# Reading a Binding Interface: A Minibinder against an ABC-Type Transport Auxiliary Lipoprotein Domain

The target was the ABC-type transport auxiliary lipoprotein component domain-containing protein from Acetobacteraceae, and the sequence used may be one domain of it. The binder was a minibinder of 78 residues.

Target sequence: MTHRRSLLLAPLALAACSVLPDRPYLETQRFPLEPRRIGAPRTGRGRRTLLLRTLRAGAGMETRNLRIIRPDGTESLDFYAEWAAPPAEAAEQSLRRWLIDSHLFAAILSPGSRVTPDFVMEGEITALAAMQGQGVGRAELTLLLVDERNGSRLVGQLVTDGTAPLASGTAPPTAEQAAAAMSAALGNALASLEQALARYA

Starting binder sequence: MVVDLDLTGLSEDEARAAIREAARDAGFDVDPEPSGSARLPDGDVDILVFFAYDPASGSTLVVFYDRRSARARIEVER

This is the structural model for those sequences.
């Protein structure tokens, strides 16, 4: 996404303003959404398997642009700051790695696995934003859990939320500050989800 | 380092105070507001997570508070 002005100018424009140099190309910053799991893995790997289905993007979550919400509730758009992958895809990969590293389940299965799972989890990422007015990054996952043992039974819905402080407080964050807080917020949502899932492992 | 707390019989305020005191004994001040939460399928918000970081040492603390079982687990990584 580079904006450069061609110097194809009318004679008057060349004579009057002289040609100003085009601005340098501004590089798009791409941030990983890879929260680091904190804590020891479970002593003794769990005995149940979990199939993690593809996470969907909630409303407004399809874009890779970092979402910064101003105190008045309007969204600040930064076309030069993006996640390295679509947020739902990145969140799904982070969730998968998180659960694998936790040892909570015997295995985390992918769609198309030949192994019949004990549980299936699916849903969407429903928030991932820097909330400037609150001085936090925020992440939210809304998930369904299904027990596949001896048929299929809906266990129910899990809603997990995470926040992490913006280094800028309530001042406008830089892209790096926003990305860091949002990634940490997702990590806190994933920690909460892991704890909530422990009773099914 | 792992510390388990039995919070049975305490009010929510007392449980939160006990968690903060145990974190402080480990050298951390946790924010009174949780950093993470989960609503379980058959209940209200029953899982709370508190997080603290010491920039001088790079050490971290996480608290998993399960309100349903009245237990908390504090994990410190130095």
């Amino acid at each position: 996404m580079t904006h450069r002005r061609s110097l194809l100018l009318a004679p008057l424009a060349l004579a009057a303003c002289s040609v100003l140099p085009d601005r340098p190309y501004l590089e798009t910053q791409r941030f990983p959404l890879e929260p680091r799991r904190i804590g020891a893995p479970r002593t003794g790997r769990g005995r149940r398997t979990l199939l993690l289905r593809t996470l969907r993007a909630g409303a407004g979550m399809e874009t890779r642009n970092l979402r910064i919400i101003r105190p008045d509730g309007t969204e600040s758009l930064d076309f030069y700051a993006e996640w390295a992958a679509p947020p739902a895809e990145a969140a799904e990969q982070s969730l998968r790695r998180w659960l694998i590293d936790s040892h909570l389940f015997a295995a985390i299965l992918s769609p198309g696995s030949r192994v019949t799972p004990d549980f299936v989890m699916e849903g969407e990422i429903t928030a991932l934003a820097a909330m400037q007015g609150q001085g936090v990054g925020r992440a939210e996952l809304t998930l369904l859990l299904v027990d596949e043992r001896n048929g299929s039974r809906l266990v129910g819905q899990l809603v997990t939320d995470g926040t992490a402080p913006l280094a800028s407080g309530t001042a406008p964050p830089t892209a790096e500050q926003a990305a860091a807080a949002m990634s940490a917020a997702l990590g806190n949502a994933l920690a909460s989800l892991e704890q909530a899932l422990a009773r099914y492992a | 380092m792992v510390v388990d707390l039995d919070l049975t019989g305490l009010s929510e305020d007392e449980a939160r105070a006990a968690i903060r005191e145990a974190a402080r004994d480990a050298g951390f001040d946790v924010d009174p507001e949780p950093s993470g939460s989960a609503r379980l399928p058959d209940g209200d918000v029953d899982i709370l997570v508190f997080f603290a970081y010491d920039p001088a040492s790079g050490s971290t603390l996480v608290v998993f508070y399960d309100r349903r079982s009245a237990r908390a687990r504090i994990e410190v990584e130095r």

All structures and outcomes here are computed, not measured: the effects are what a structure prediction model expects, and real binding may differ.

The site on the target had three parts: a strand running from Val155 to Thr163, a helix from Asn188 to Tyr200, and a short loop at Ile38 to Ala40. The binder laid its second strand, residues 35 to 40, alongside the target strand. Backbone hydrogen bonds joined binder Ser35, Ser37 and Arg39 to target Thr163, Asp161 and Val159. Binder Ala38, Leu40, Ile47, Val49 and Phe64 rested against the target helix, while binder Pro41 covered the start of the target strand. At the edge, binder Phe51 touched target Ile38, and the side chain of binder Glu75 hydrogen-bonded to the backbone of target Ala40.

In each round, mutations were made in the best design so far, called the parent, and the result was compared with it.

## 1. Ser37→Glu

Ser37→Glu in the binder was expected to lower affinity for the target, and by a large margin, so the parent stayed as it was. Residue 37 sat in the middle of the binder's pairing strand. Its backbone bonds to target Asp161 and Ser192 were both still modelled with Glu in place, so their loss cannot be the explanation. Nearby, binder Leu40 left target Ala196 for Gly156, Gln157 and Leu158, and binder Pro41 lost Val155 and Gly156. A likely reason is that a long, charged side chain suited this close-packed spot less well than a small, neutral one.

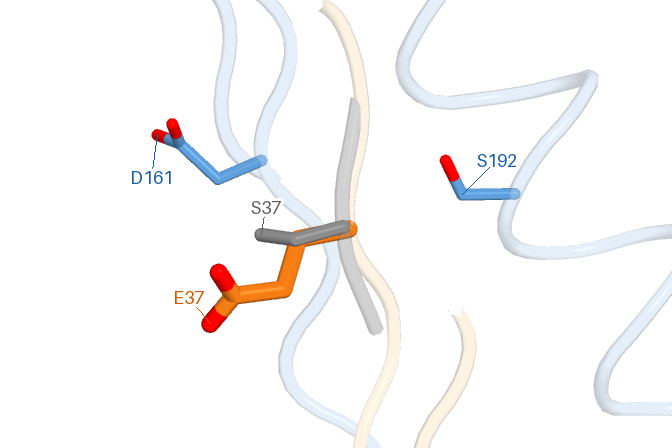
Close-up of Ser37→Glu in the binder, with target residues Asp161 and Ser192; the old side chain is gray, the new one orange and the target's residues blue. Dashes in these pictures mark polar contacts in a single prediction; some don't hold up in repeat predictions, and the text doesn't count them.

## 2. Glu75→Lys

Now, when it came to Glu75→Lys, predicted binding to the target got worse, and the mutation was dropped. Residue 75 lay on the binder's last strand, facing the target loop. In the parent, the Glu side chain hydrogen-bonded to the backbone of target Ala40. Lys made no lasting contact with the target at all. The loss of that hydrogen bond probably accounts for at least part of the drop.

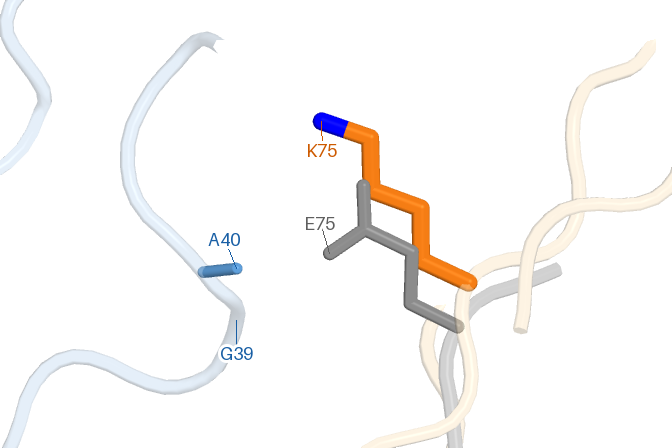
Close-up of Glu75→Lys in the binder, with target residues Gly39 and Ala40.

## 3. Phe51→Trp

Scoring of Phe51→Trp against the target placed it far above the parent in predicted affinity, and it became the new parent. Residue 51 was on the binder's third strand, near the target loop. Phe had packed on target Ile38, yet the larger Trp showed no steady contact of its own in this model. Elsewhere, binder Ile47 gained target Ser192 and binder Phe64 gained target Gly39. These are modest gains beside so large a predicted improvement, and the contacts do not really explain it.

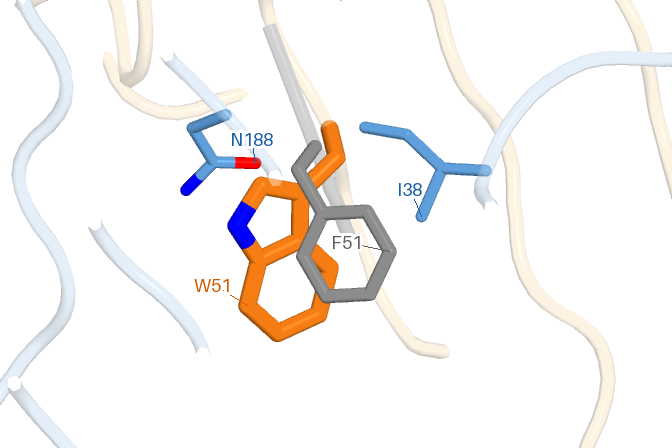
Close-up of Phe51→Trp in the binder, with target residues Ile38 and Asn188.

## 4. Val49→Ile

Val49→Ile in the binder was expected to raise affinity for the target, a plain gain, and it was carried forward. Residue 49 faced the target helix from the binder's third strand. Val had packed on target Ser192; Ile reached Ala191 as well. Binder Trp51 now packed on target Ile38 and hydrogen-bonded to Asn188, and binder Val62 also touched Ile38, while binder Ser35 lost its packing on Asn188. The simplest inference is that a slightly larger greasy side chain filled the space against the helix better.

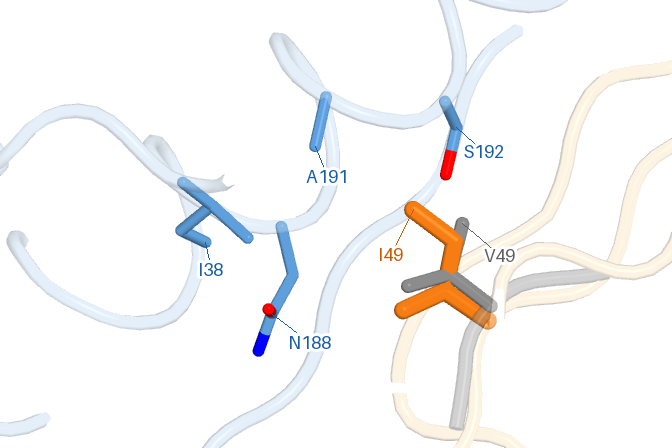
Close-up of Val49→Ile in the binder, with target residues Ile38, Asn188, Ala191 and Ser192.

## 5. Arg39→Phe

Now, when it came to Arg39→Phe, predicted binding to the target got much worse, and the parent was kept. Residue 39 was part of the pairing strand, and its backbone bond to target Val159 survived the change. The neighbors moved just as they had with Ser37→Glu: binder Leu40 gave up target Ala196 for Gly156, Gln157 and Leu158, and binder Pro41 lost Val155 and Gly156. The Arg side chain had no listed contact of its own, so the contacts leave the size of the drop unexplained. Swapping a charged side chain for a greasy aromatic one may simply have suited this position poorly.

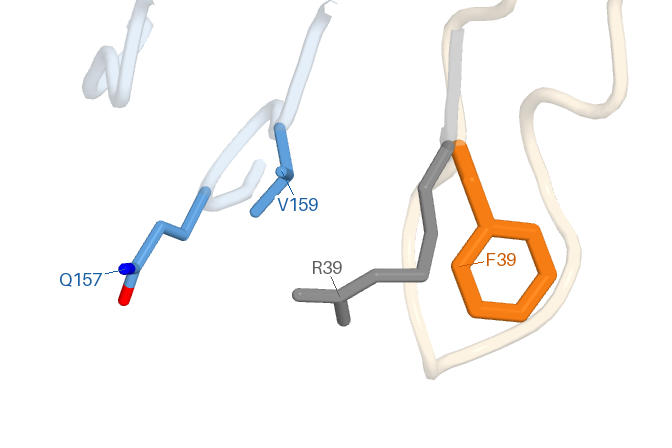
Close-up of Arg39→Phe in the binder, with target residues Gln157 and Val159.

## 6. Ser35→Ile/Pro41→Asn

Scoring of Ser35→Ile/Pro41→Asn against the target placed the pair plainly above the parent in predicted affinity, and both mutations were carried forward. At the start of the pairing strand, Ile35 kept the backbone bond to target Thr163 and added packing on Asn188. In the loop after the strand, Pro41 had packed on target Val155, Gly156 and Leu158. Asn41 replaced that packing with hydrogen bonds: its side chain to the backbones of Val155 and Gln157, and its own backbone to that of Gln157.

Binder Leu40 exchanged target Ala196 for Gly156, Leu158 and Tyr200, while Ile47 lost Ser192 and Trp51 lost Ile38. Polar Asn could bond with exposed target backbone where Pro had only packed, which may have helped, but the two mutations came together and their shares cannot be separated.

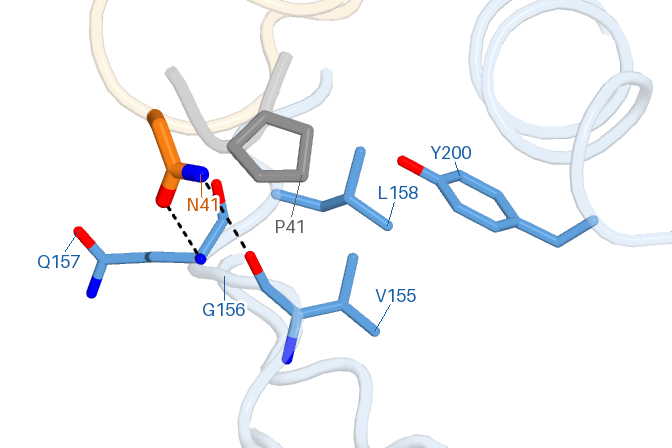
Close-up of Pro41→Asn in the binder, with target residues Val155, Gly156, Gln157, Leu158 and Tyr200.

## 7. Phe64→Lys/Glu75→Tyr

Phe64→Lys/Glu75→Tyr in the binder was expected to lower affinity for the target by a wide margin, and neither mutation was kept. Phe64, on the binder's fourth strand, had packed on target Gly39 and Gln195; Lys64 held on to Gln195 only. Tyr75 lost the side-chain hydrogen bond to the backbone of target Ala40 and found no steady contact in exchange. Both ends of this patch were therefore weakened in the model, though this round alone could not say which change cost more.

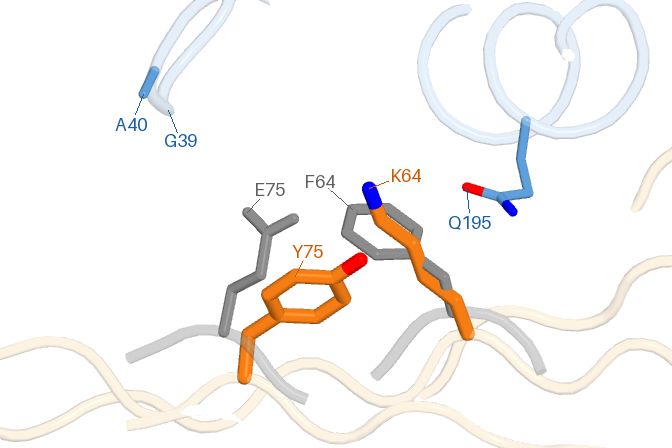
Close-up of Phe64→Lys/Glu75→Tyr in the binder, with target residues Gly39, Ala40 and Gln195.

## 8. Ala38→Val

Now, when it came to Ala38→Val, predicted binding to the target got worse, so Ala stayed. Residue 38 was on the pairing strand, in touch with both the target strand and the target helix. Ala packed on target Thr160 and Ser192; Val kept both and added Leu158 and Ala196. More contact did not bring a better prediction. Binder Leu40 lost target Tyr200, and binder Arg68 came close to target Arg199, which carries the same charge. The added bulk may have strained a tight fit.

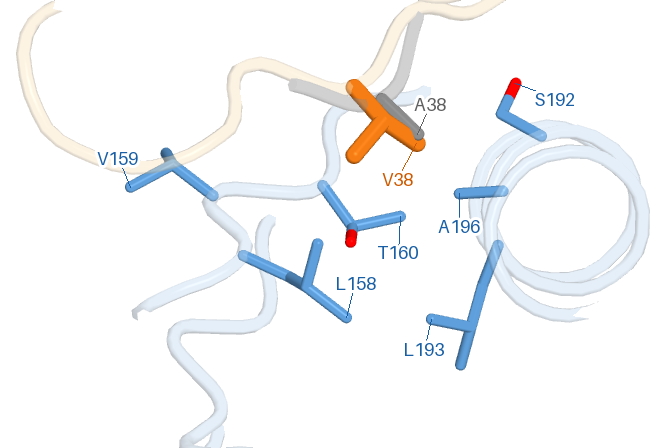
Close-up of Ala38→Val in the binder, with target residues Leu158, Val159, Thr160, Ser192, Leu193 and Ala196.

## 9. Val45→Leu

Scoring of Val45→Leu against the target placed it below the parent in predicted affinity, and it was not adopted. Residue 45 opened the binder's third strand, near the far end of the target helix. Val and Leu alike packed on target Ala196 and Arg199, so the residue's own contacts did not change. The one recorded difference was that binder Leu40 lost target Tyr200. Leu is slightly larger than Val and may have crowded its surroundings, but the evidence is thin.

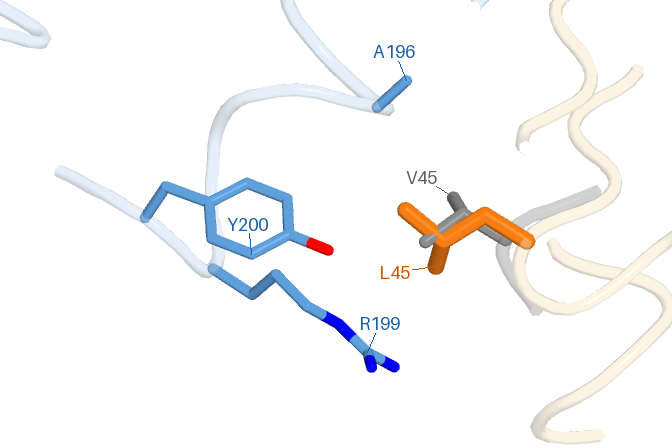
Close-up of Val45→Leu in the binder, with target residues Ala196, Arg199 and Tyr200.

## 10. Ala38→Arg/Asn41→Asp

Ala38→Arg/Asn41→Asp in the binder was expected to lower affinity for the target by a large margin, and the parent was retained. The model could not settle on a reliable placement for this variant, so there were no new contacts to compare. What was at stake is clear from the parent: Ala38 packed on target Thr160 and Ser192, and Asn41 hydrogen-bonded to the backbones of Val155 and Gln157. A long, charged Arg in the tight space held by Ala is a plausible source of trouble, but the part played by Asp41 remains unknown.

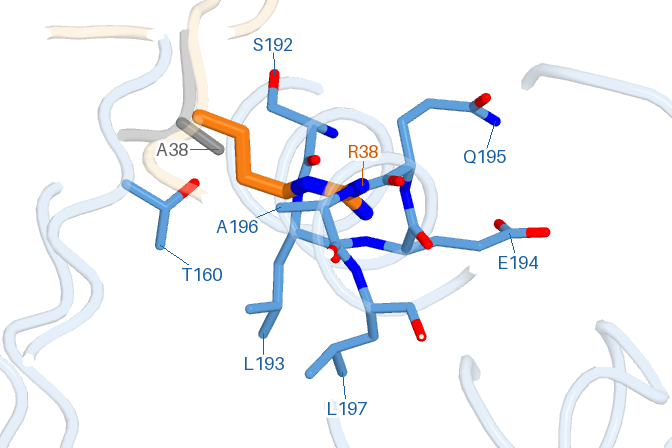
Close-up of Ala38→Arg in the binder, the variant laid onto the earlier design's pose, with target residues Thr160, Ser192, Leu193, Glu194, Gln195, Ala196 and Leu197.

## 11. Glu75→Gln

Now, when it came to Glu75→Gln, predicted binding to the target stayed about where it was, and the parent was kept. Gln is close to Glu in size but carries no charge. Its side chain made the same hydrogen bond to the backbone of target Ala40. This suggests that the hydrogen bond mattered more at this position than the negative charge.

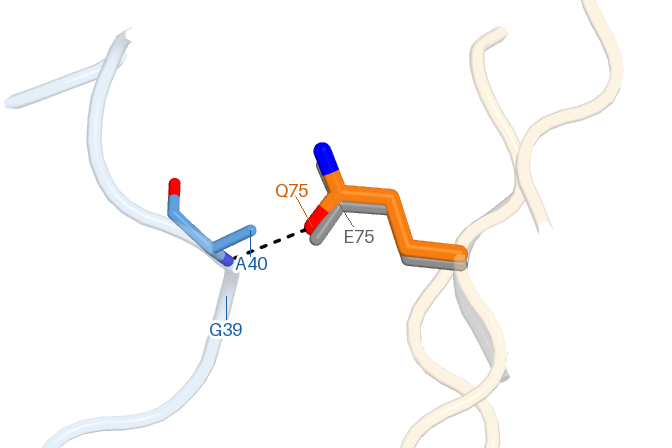
Close-up of Glu75→Gln in the binder, with target residues Gly39 and Ala40.

## 12. Ala38→Tyr

Scoring of Ala38→Tyr against the target placed it far below the parent in predicted affinity, and Ala stayed once more. Tyr kept target Thr160 and Ser192 and added Gln195 and Ala196. Around it, however, contacts were lost: binder Leu40 from target Tyr200, Val45 from Ala196, and Ile47 from Gln195. The backbone of binder Pro34 gained a bond to Thr163. A large aromatic ring probably took up room that its neighbors had been using.

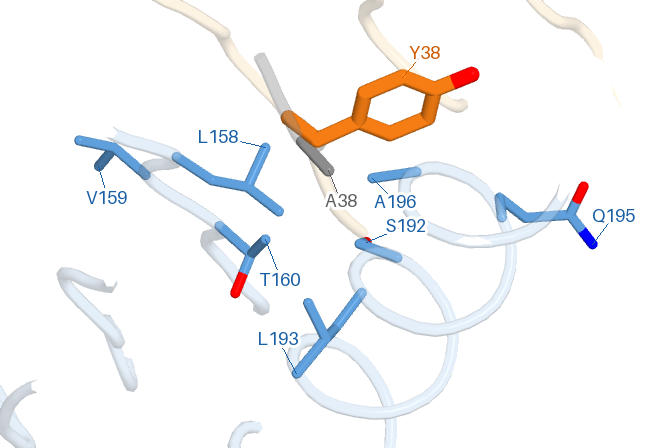
Close-up of Ala38→Tyr in the binder, with target residues Leu158, Val159, Thr160, Ser192, Leu193, Gln195 and Ala196.

## 13. Leu40→Thr/Ile49→Tyr

Leu40→Thr/Ile49→Tyr in the binder was expected to lower affinity for the target, and both changes were set aside. Leu40 had packed on target Gly156, Leu158 and Tyr200; the smaller, more polar Thr touched only Gln157 and Leu158. Tyr49 kept Ala191 but exchanged Ser192 for Asn188. Binder Asn41 lost both side-chain hydrogen bonds, and Phe64 lost Gly39. Reduced greasy packing at residue 40 may have contributed, though the pair was tested only together.

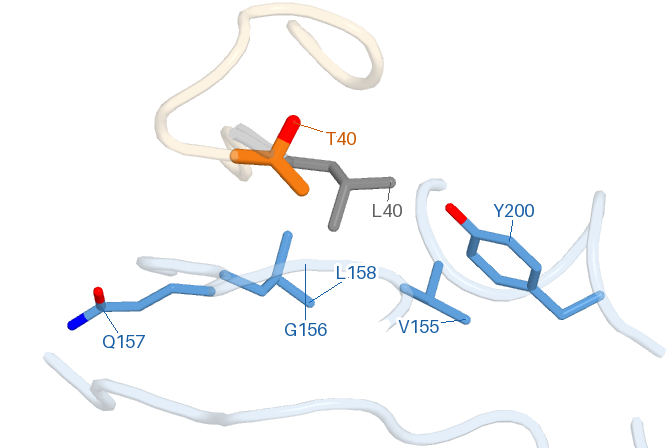
Close-up of Leu40→Thr in the binder, with target residues Val155, Gly156, Gln157, Leu158 and Tyr200.

## 14. Glu75→Tyr

Now, when it came to Glu75→Tyr on its own, predicted binding to the target got worse, and Glu was kept. Tyr again lost the hydrogen bond to the backbone of target Ala40 and made no steady contact, much as Lys had. The loss of that bond is the likely reason. The drop was smaller than when Phe64→Lys came with it, which suggests that the Lys at 64 added a cost of its own.

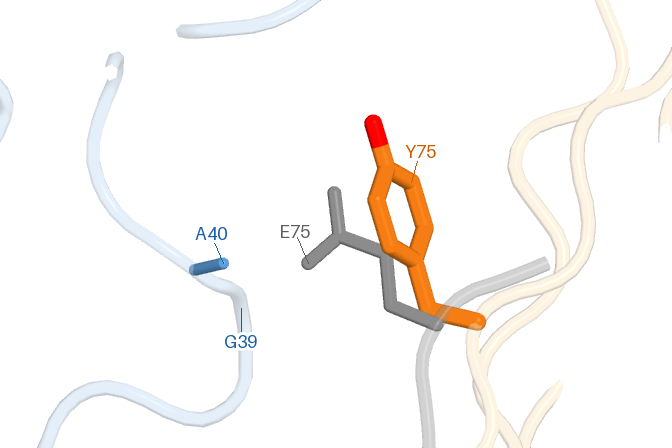
Close-up of Glu75→Tyr in the binder, with target residues Gly39 and Ala40.

## 15. Ile35→Leu/Asp44→Gly

Scoring of Ile35→Leu/Asp44→Gly against the target placed the pair far below the parent in predicted affinity, and it was rejected. Leu35 kept both the backbone bond to target Thr163 and the packing on Asn188. Gly44 kept its backbone bond to target Arg199. Losses appeared nearby: Leu40 no longer touched Tyr200, and Asn41 lost its bond to Val155, though it now packed on Gln157. Removing a negative charge close to positive Arg199 may have hurt, but the pair does not isolate that effect.

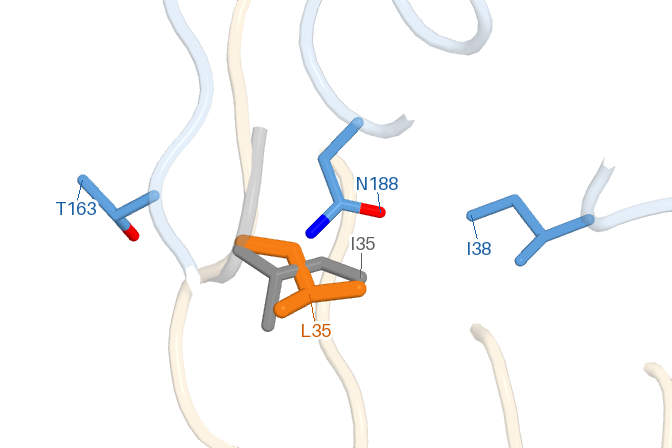
Close-up of Ile35→Leu in the binder, with target residues Ile38, Thr163 and Asn188.

## 16. Gly36→Ala/Glu77→Gln

Gly36→Ala/Glu77→Gln in the binder was expected to leave affinity for the target roughly intact, and the parent was kept. Gly36 had only grazed the target; Ala36 packed on Asn188. Glu77 had made no steady contact, and Gln77 came only marginally near Gly39. Binder Ile47 also regained Ser192. Such small changes at lightly used positions fit a prediction that hardly moved, although opposing effects could also have canceled out.

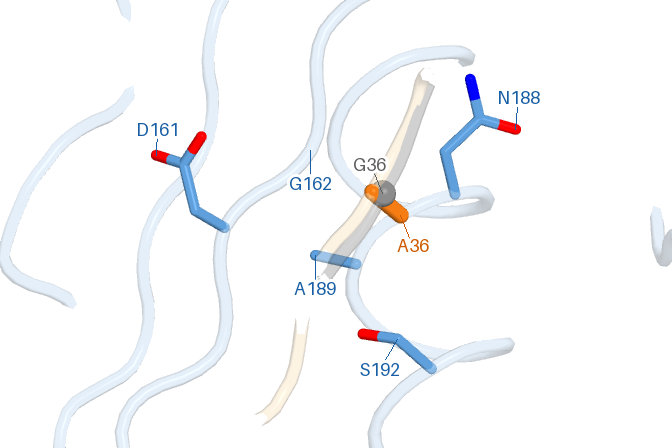
Close-up of Gly36→Ala in the binder, with target residues Asp161, Gly162, Asn188, Ala189 and Ser192.

## 17. Pro34→Ala

Now, when it came to Pro34→Ala, predicted binding to the target got much worse, and Pro was kept. Residue 34 sat in the loop just before the pairing strand. Ala34 gained a backbone bond to target Thr163, but the whole binder shifted on the target. Ile49 and Trp51 picked up new packing on the helix, while Asn41 lost both side-chain bonds and Val45 lost Ala196. Pro is more rigid than Ala, so it may have helped hold the strand in its place.

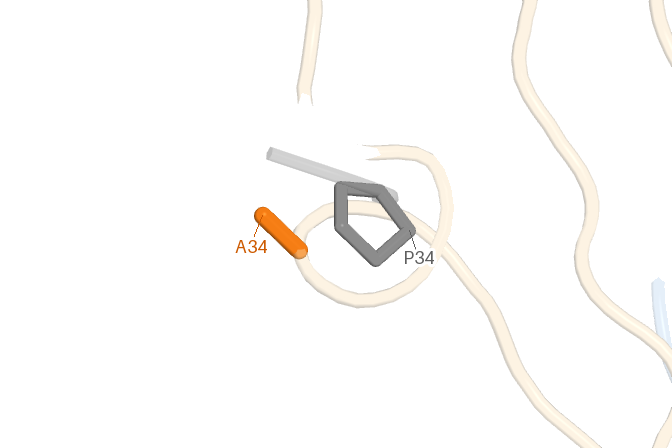
Close-up of Pro34→Ala in the binder, where no target residue is close enough to be drawn.

## The Final Design and What This Target Wants

The best design was the parent left by the sixth round, carrying Phe51→Trp, Val49→Ile and Ser35→Ile/Pro41→Asn. It was predicted to bind far better than the start, with a confidently modelled interface.

Final binder sequence: MVVDLDLTGLSEDEARAAIREAARDAGFDVDPEPIGSARLNDGDVDILIFWAYDPASGSTLVVFYDRRSARARIEVER

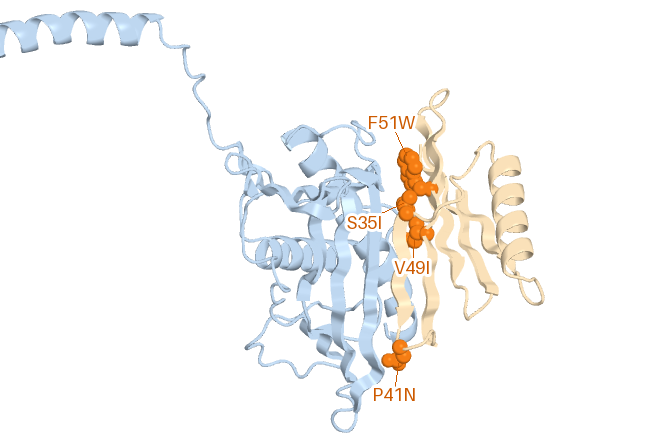
The whole final complex, with the target in pale blue, the binder in pale orange and the side chains that differ from the start as orange spheres.

The predictions favor a binder strand paired with target Val155 to Thr163, but pairing alone was not enough: Ser37→Glu and Arg39→Phe kept their backbone bonds and still fell far. At 37, a small polar side chain was preferred to a large charged one; at 39, Arg was preferred to Phe. Position 38 wanted Ala: Val and Tyr each did worse alone, and Arg did so alongside a second change.

Against the target helix, the predictions favor fitted greasy side chains: Ile at 49 over Val, and Val at 45 over Leu. Leu40 and Phe64 look worth keeping, though their replacements were tested only in pairs. Trp at 51 brought a large predicted gain that its contacts do not explain.

At the edges, position 75 wanted a side chain able to hydrogen-bond to the backbone of target Ala40; Glu and Gln served about equally, while Lys and Tyr lost the bond. Asn41 offered similar bonds to Val155 and Gln157, but it arrived together with Ile35, so credit is shared. Pro34 is best left alone, and Asp44, near target Arg199, should be changed only with caution. Above all, the predictions advise against adding bulk where the strand lies close to the target, even when it brings more contacts.